# Shaping a minibinder against a VapC toxin

The target was a VapC family toxin from a type II toxin-antitoxin system of Sphingomonas sp.

Target sequence: MSLLVVDASVVGPLVFEDERSTLTPAIEALIASQDCSTAAHWPLEVANLILMGVRRGRALVADAQQAFELLDGLGLALDTETGTRAWSASYQLASKHRLTLYDAAYLELAKRSSAGLLSLDKRLVEAALSEGVAVPVLP

Starting minibinder, 67 residues: MTKEEREEKIVKAYLKYGPSEKFYEEIFKIEKESGASGLPFGLEFMKIIRLAKREPEIFKEKYLKKR

The two are predicted to dock like this:
């Protein structure tokens, strides 16, 4: 089993009707088949993603509570050092790659953990590849 | 579609295609046949994949052998 850091961007295809596609089972299979971790702010980002999507009129595949139950069931281990890295390695990565600090924290975790990074954010993926972090191939 | 029918189709696709674009296309097709909500389907799918990858003897017993 390898270790995979998962960011918030992967949640859209899991919970929004208009994002369900062949990408959805690919993401689900990758997460199910590996030990996965994420940054401490992931729950806030995910809740905000769902909140703002609903406010903009997007249809959830169910309701928000059921979506949170699915997301809890992904089994992601929350990092305990996200905050302590914010003013050092994460800040440096954000500055270097012109990422938000929130995105850079996922990359920092992947580097610190010698993990791959699963993300749909093209800028974050580009930064990860340039830092030598493996990025799974998606359809 | 019954739960057993969904699981049978998922397992058959897994065995035939493995992790591939065709596998994900087939899984998505099965989801569409299952109804409007993908969340219960997604959880079922992930449980099957997790079992196949992490507990292969239990996977074989549950899905590949009759009792």
């Amino acid at each position: 089993m390898s270790l995979l850091v998962v960011d918030a961007s992967v949640v859209g295809p899991l919970v929004f009707e208009d994002e369900r596609s062949t990408l959805t089972p690919a993401i689900e299979a990758l997460i199910a088949s590996q030990d996965c971790s994420t940054a401490a702010h992931w729950p806030l980002e995910v809740a905000n993603l769902i909140l703002m999507g609903v406010r903009r009129g997007r249809a959830l595949v169910a309701d928000a509570q059921q979506a949170f139950e699915l997301l809890d069931g992904l089994g992601l281990a929350l990092d305990t050092e996200t905050g302590t890295r914010a003013w050092s390695a994460s800040y440096q990565l954000a500055s270097k790659h012109r990422l938000t600090l929130y995105d850079a924290a996922y990359l920092e975790l992947a580097k610190r953990s010698s993990a791959g990074l699963l993300s749909l954010d093209k800028r974050l993926v580009e930064a990860a590849l340039s830092e030598g972090v493996a990025v799974p191939v998606l359809p | 579609m019954t739960k057993e029918e969904r699981e049978e189709k998922i397992v058959k696709a897994y065995l035939k295609y493995g992790p591939s674009e065709k596998f994900y296309e087939e899984i998505f097709k099965i989801e569409k046949e299952s109804g409007a909500s993908g969340l219960p389907f997604g959880l079922e799918f992930m449980k099957i994949i997790r079992l196949a990858k992490r507990e292969p003897e239990i996977f074989k017993e549950k899905y590949l052998k009759k009792r």

The site centred on two target helices, one bearing Pro25, Glu28, Ala29 and Ala32, the other Leu70 and Leu74. Target Arg20 and Asp35 offered charges at either end of the first. The binder met this surface with its second and third helices.

All structures and binding outcomes here were computed, not measured. Each trial mutated the incumbent, the best binder so far, and only improvements were carried forward.

## Trial 1

Mutating tyrosine 24 to glutamate, phenylalanine 45 to valine and arginine 50 to leucine greatly weakened predicted binding. Binder Tyr24 and Phe45 had both covered target Pro25, so removing their rings plausibly hurt. The variant could not be placed reliably, leaving that explanation uncertain.

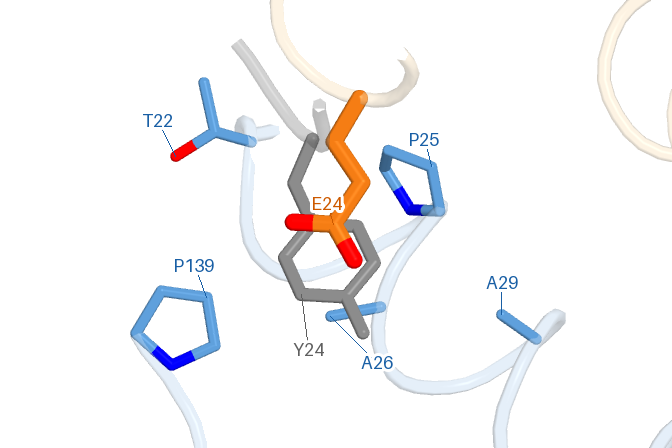
Tyrosine 24 (old side chain, gray) to glutamate (new, orange), beside target Pro25 and Ala26 (blue). In every panel, a dashed line is a polar contact in that particular model; the text counts only contacts that most of the models share.

## Trial 2

The binder bearing tyrosine 24 to isoleucine, glutamate 25 to histidine and leucine 43 to phenylalanine was predicted to underperform the incumbent. Each position kept its partners, and binder Ile24 also reached target Thr22, so the contacts did not explain the decline.

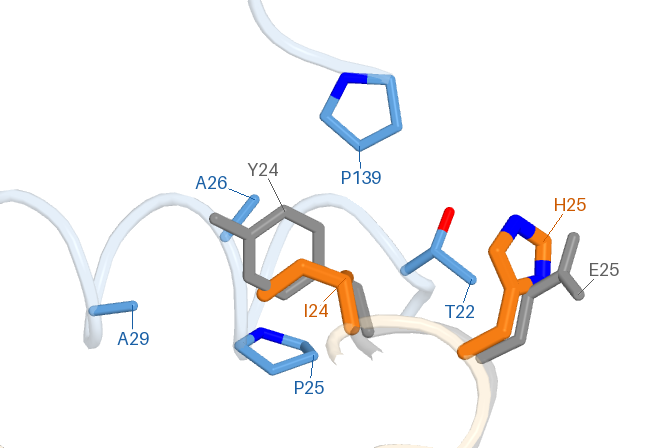
Tyrosine 24 to isoleucine and glutamate 25 to histidine, near target Thr22, Pro25 and Ala26.

## Trial 3

With glutamate 31 to isoleucine and isoleucine 49 to valine, the binder was expected to bind far less readily. No dependable binding arrangement emerged. Isoleucine could not reproduce the salt bridge to target Arg20, and valine offered less bulk against target Ala32; either could have mattered.

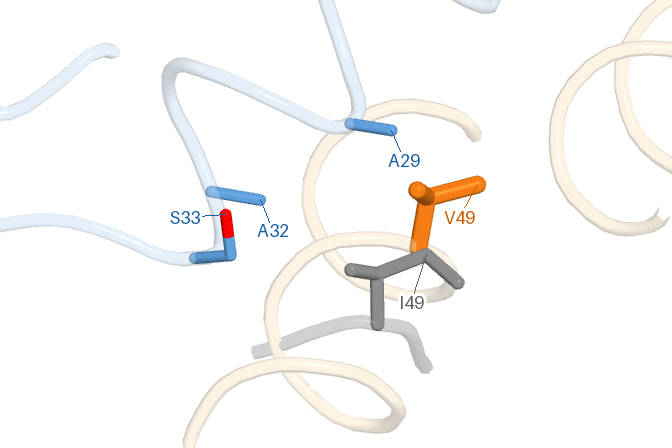
Isoleucine 49 to valine, overlaid on the earlier design's pose, near target Ala29, Ala32 and Ser33.

## Trial 4

For isoleucine 27 to valine, phenylalanine 28 to lysine and arginine 54 to glutamate, the prediction was worse binding. Binder Val27 still met target Pro25, but binder Lys28 lost target Arg20, and position 54 lost its salt bridge to target Asp35. Both new charges matched those of the former partners, suggesting repulsion.

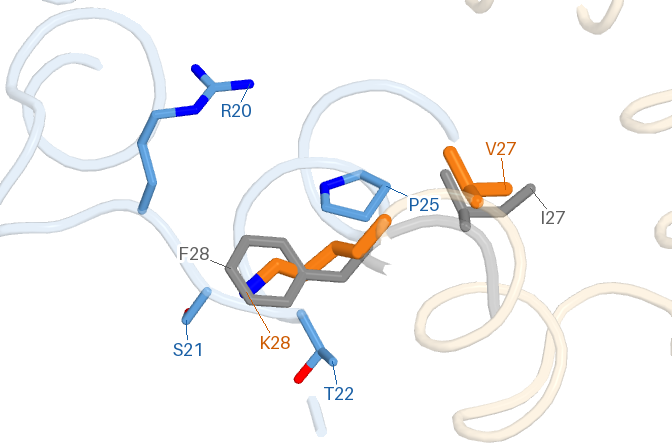
Phenylalanine 28 to lysine and isoleucine 27 to valine, near target Arg20, Thr22 and Pro25.

## Trial 5

The outcome of glycine 38 to serine and lysine 53 to histidine was a predicted gain in binding, and both joined the incumbent. Serine rested against target Val61, which glycine had only grazed, while histidine retained target Ser33. Binder Tyr24 also gained target Thr22. Closer packing may have supplied the benefit.

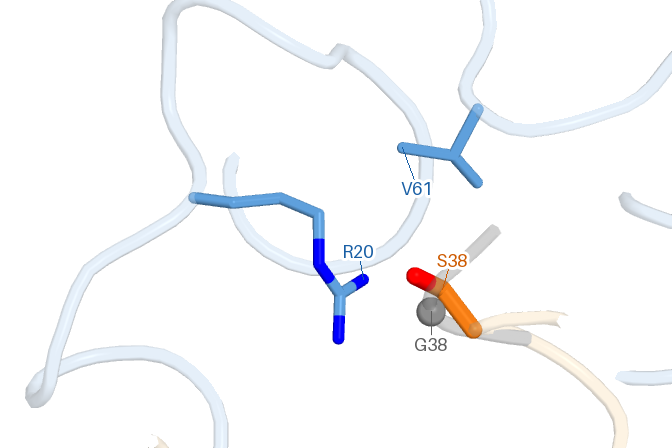
Glycine 38 to serine, beside target Arg20 and Val61.

## Trial 6

When phenylalanine 45 to leucine, arginine 50 to tyrosine and histidine 53 to serine were applied, modelled binding weakened sharply. Leucine kept target Pro25 but lost Glu28 and Ala29, apparently covering less than the ring had. Tyrosine forfeited arginine's hydrogen bonds to the target backbone at Gly73 and Leu74, while serine retained target Ser33.

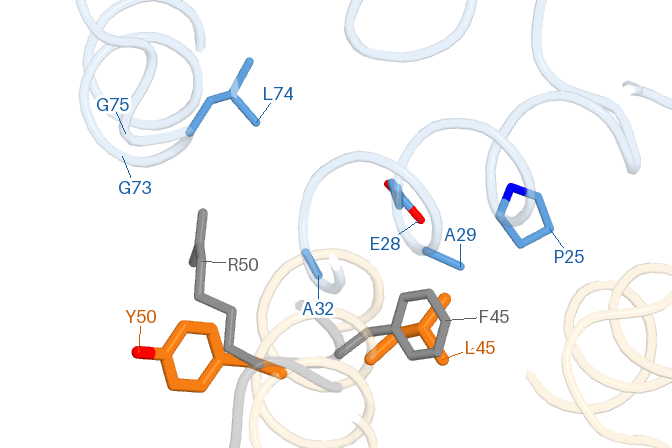
Phenylalanine 45 to leucine and arginine 50 to tyrosine, near target Pro25, Ala29, Ala32 and Leu74.

## Trial 7

Mutating phenylalanine 45 to methionine and histidine 53 to tyrosine greatly reduced predicted binding. Tyrosine added contact with target Gln34, but methionine, like leucine before it, missed target Ala29. This suggested that a broad, rigid ring suited position 45, although neither trial isolated it.

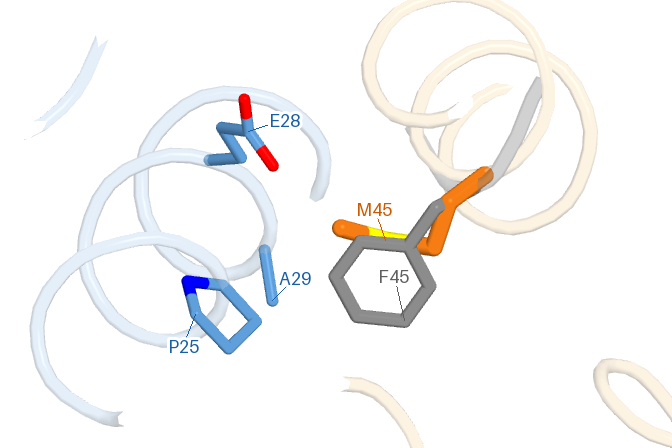
Phenylalanine 45 to methionine, beside target Pro25, Glu28 and Ala29.

## Trial 8

The binder bearing phenylalanine 28 to tyrosine, proline 40 to glutamate and glycine 42 to serine outperformed the incumbent in the predictions and replaced it. Tyrosine kept a ring against target Arg20, Ser21 and Thr22 and added a hydrogen bond to the Arg20 backbone. Serine hydrogen-bonded to target Arg20 and Glu28, while glutamate made no lasting contact. The new hydroxyls were the likeliest contributors.

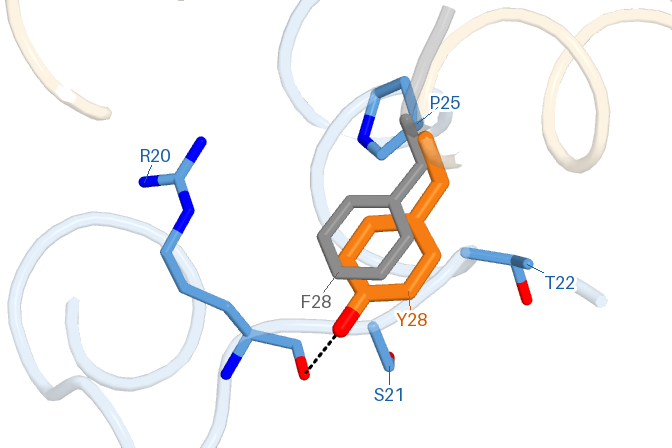
Phenylalanine 28 to tyrosine, beside target Arg20, Ser21 and Thr22.

## Trial 9

Given tyrosine 24 to methionine, tyrosine 28 to histidine and serine 42 to arginine, the binder was expected to bind much less readily. Methionine kept the old partners, but histidine disengaged from the target. Arginine formed a salt bridge with target Glu28 yet sat close to target Arg20, where repulsion may have offset that attraction.

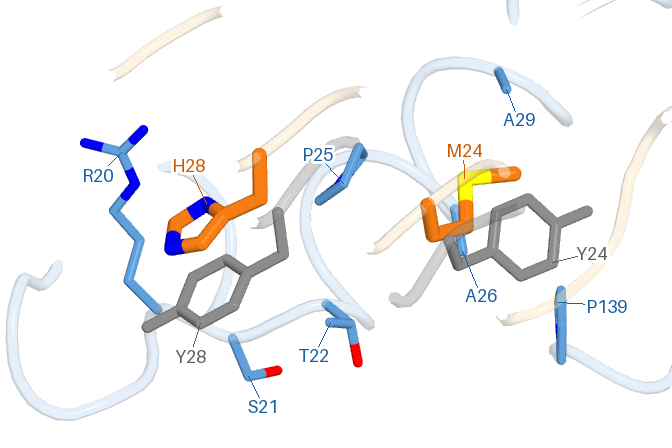
Tyrosine 24 to methionine and tyrosine 28 to histidine, near target Arg20, Pro25 and Pro139.

## Trial 10

For glutamate 8 to asparagine, proline 19 to leucine and leucine 43 to arginine, the prediction was better binding, and all were carried forward. Binder Asn8 stayed off the interface, the new leucine only brushed target Ala29 and Ser33, and arginine traded packing against target Leu70 for glancing contacts. These changes gave no clear explanation.

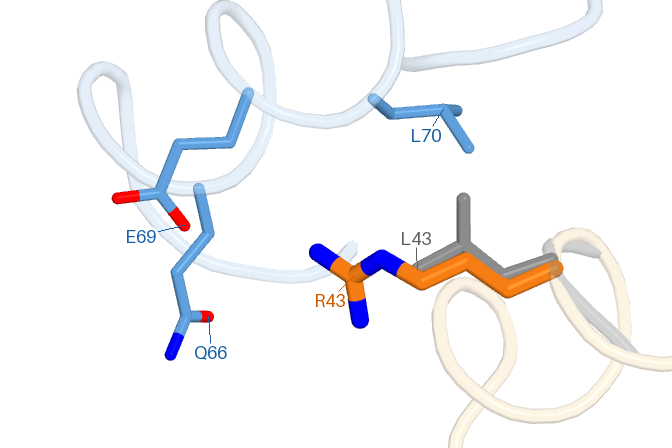
Leucine 43 to arginine, near target Gln66, Glu69 and Leu70.

## Trial 11

The outcome of leucine 39 to tyrosine, serine 42 to tyrosine and arginine 54 to glutamate was a large loss of predicted binding. Position 42 surrendered its hydrogen bonds to target Arg20 and Glu28, and position 54 let go of target Gln34 and Asp35. New hydrogen bonds, including binder Tyr39 to target Glu69, apparently could not compensate.

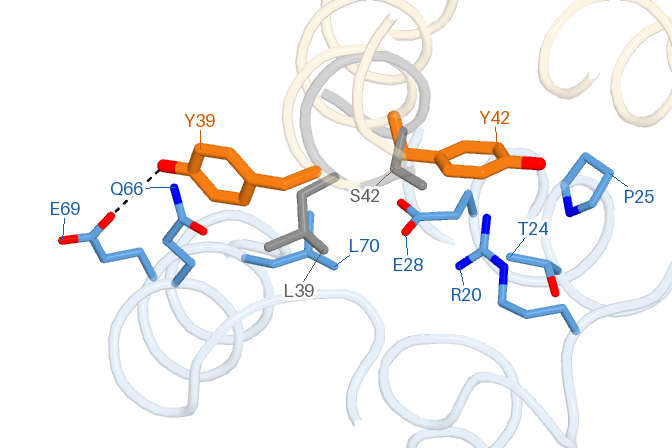
Leucine 39 to tyrosine and serine 42 to tyrosine, near target Arg20, Glu28 and Glu69.

## Trial 12

When glutamate 31 to aspartate, arginine 43 to lysine and arginine 50 to tryptophan were applied, modelled binding persisted about unchanged, and the incumbent stayed. Aspartate preserved the salt bridge to target Arg20, suggesting that charge mattered more than length. Lysine remained peripheral, and tryptophan leaned on target Ala32.

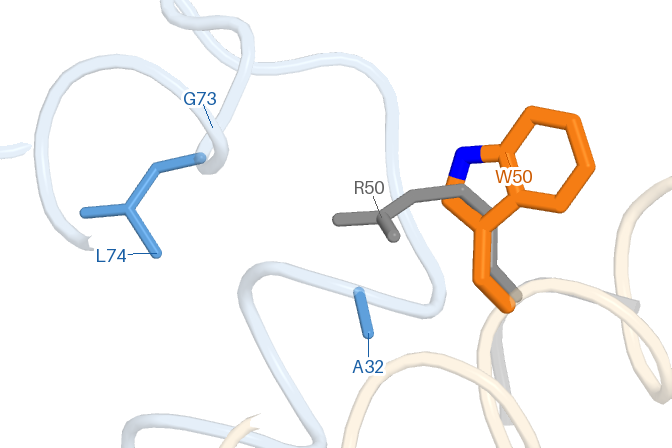
Arginine 50 to tryptophan, near target Ala32, Gly73 and Leu74.

## Trial 13

Mutating isoleucine 27 to valine and serine 38 to asparagine left predicted binding essentially unchanged, so neither was kept. Valine still met target Pro25, and asparagine still lay against target Arg20 and Val61, consistent with some tolerance for size changes.

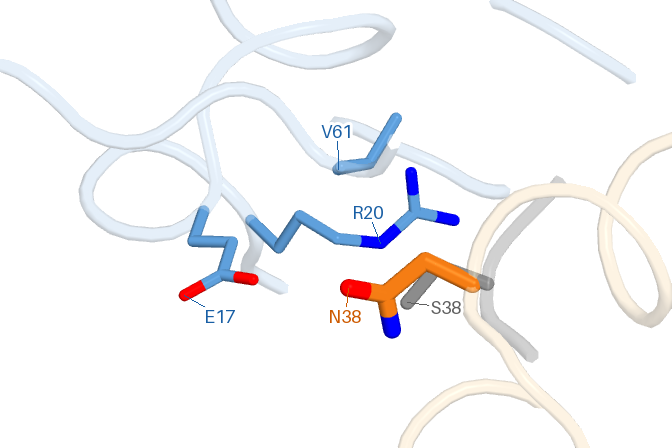
Serine 38 to asparagine, near target Glu17, Arg20 and Val61.

## Trial 14

The binder bearing isoleucine 27 to leucine and methionine 46 to arginine was predicted to fall far short of the incumbent. Leucine retained target Pro25, and arginine gained a salt bridge to target Glu28. However, binder Tyr28 lost target Arg20, and placing a charge against nonpolar target Ala32 and Leu74 may have been costly.

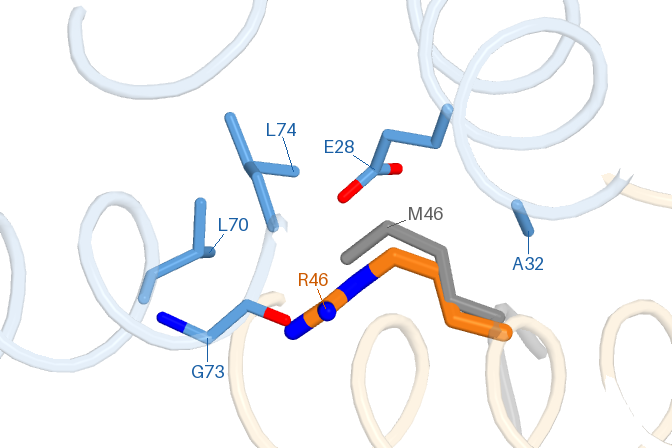
Methionine 46 to arginine, beside target Glu28, Ala32 and Leu74.

## Trial 15

With tyrosine 24 to glutamine, glutamate 25 to tyrosine and serine 38 to alanine, the binder was expected to bind less readily. Glutamine lost target Pro25, the new tyrosine only skimmed target Thr22, and alanine kept serine's partners. Looser packing along that target helix was a plausible cause.

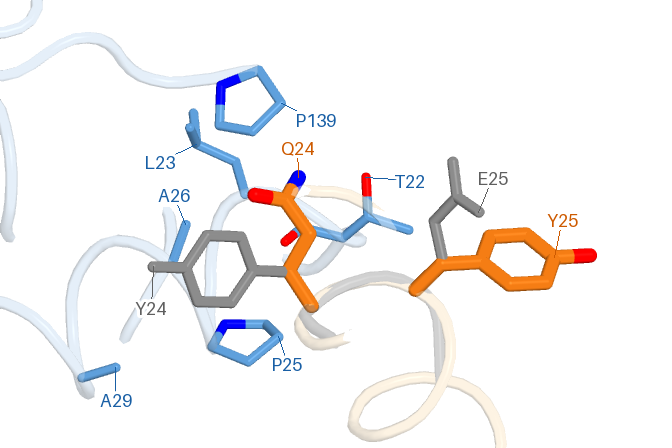
Tyrosine 24 to glutamine and glutamate 25 to tyrosine, near target Thr22, Pro25 and Ala26.

## Trial 16

For tyrosine 24 to valine, leucine 39 to threonine and arginine 50 to glutamate, the prediction was far worse binding. Valine kept tyrosine's partners and position 50 stayed marginal. The shorter, more polar threonine scarcely reached target Val61, Ala62, Gln66 and Leu70. That probably contributed, as may the lost hydrogen bond from binder Tyr28 to target Arg20.

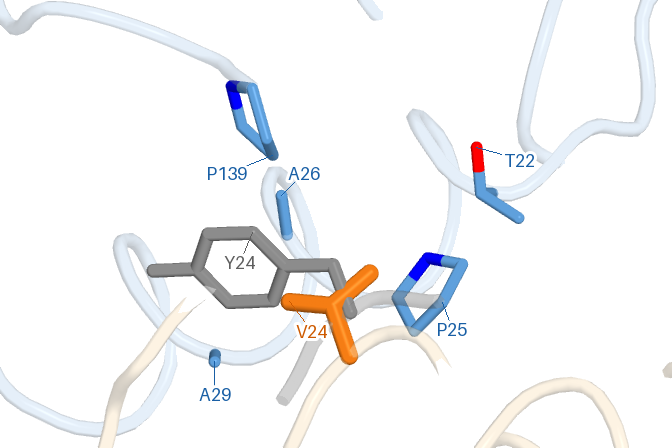
Tyrosine 24 to valine, near target Pro25, Ala26 and Pro139.

## Trial 17

The outcome of leucine 19 to methionine, glutamate 31 to tyrosine and isoleucine 49 to phenylalanine was a loss of predicted binding. Methionine and phenylalanine both added packing around target Ala29, but tyrosine gave up the salt bridge to target Arg20, which may have been worth more.

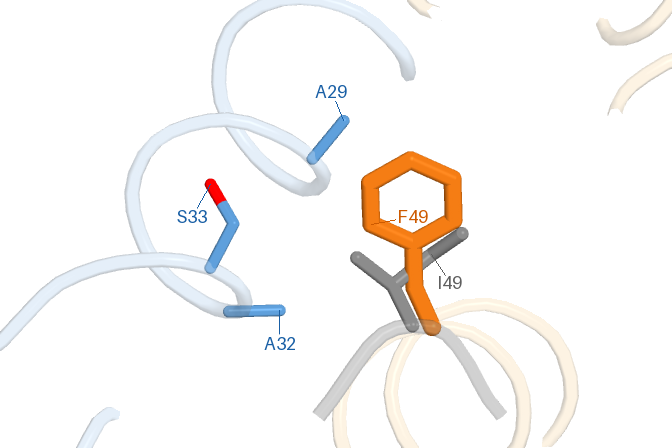
Isoleucine 49 to phenylalanine, beside target Ala29, Ala32 and Ser33.

## What this target wanted

The best design came from trial 10 and also carried the mutations of trials 5 and 8. Its interface was modelled with confidence, and it was predicted to bind far better than the start.

Final sequence: MTKEERENKIVKAYLKYGLSEKFYEEIYKIEKESGASSLEFSREFMKIIRLAHREPEIFKEKYLKKR

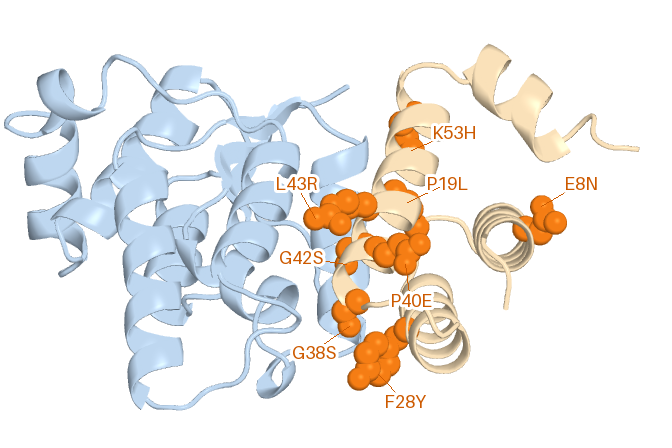
The final complex, with the target pale blue, the binder pale orange and side chains differing from the start as orange spheres.

Because mutations always came in groups, preferences at single positions remained inferences. Around target Arg20, the predictions favored an acidic side chain at binder position 31, tyrosine at 28 to pack and hydrogen-bond, and a small hydroxyl at 42 that also reached target Glu28. At the other end, they favored binder Arg54 opposite target Asp35.

Between those polar anchors, they favored aromatic rings at binder positions 24 and 45 over target Pro25. Nonpolar side chains suited the rest: leucine at 39 against target Val61 and Leu70, and methionine at 46 and isoleucine at 49 around target Ala32. Binder Ser38 and His53 completed the packing, and positions 27, 38 and 43 accepted conservative changes.

The predictions disfavored removing those rings, neutralizing position 31, reversing the charge at 54, enlarging 42 or charging 46. New contacts generally did not pay when established ones were lost along the way.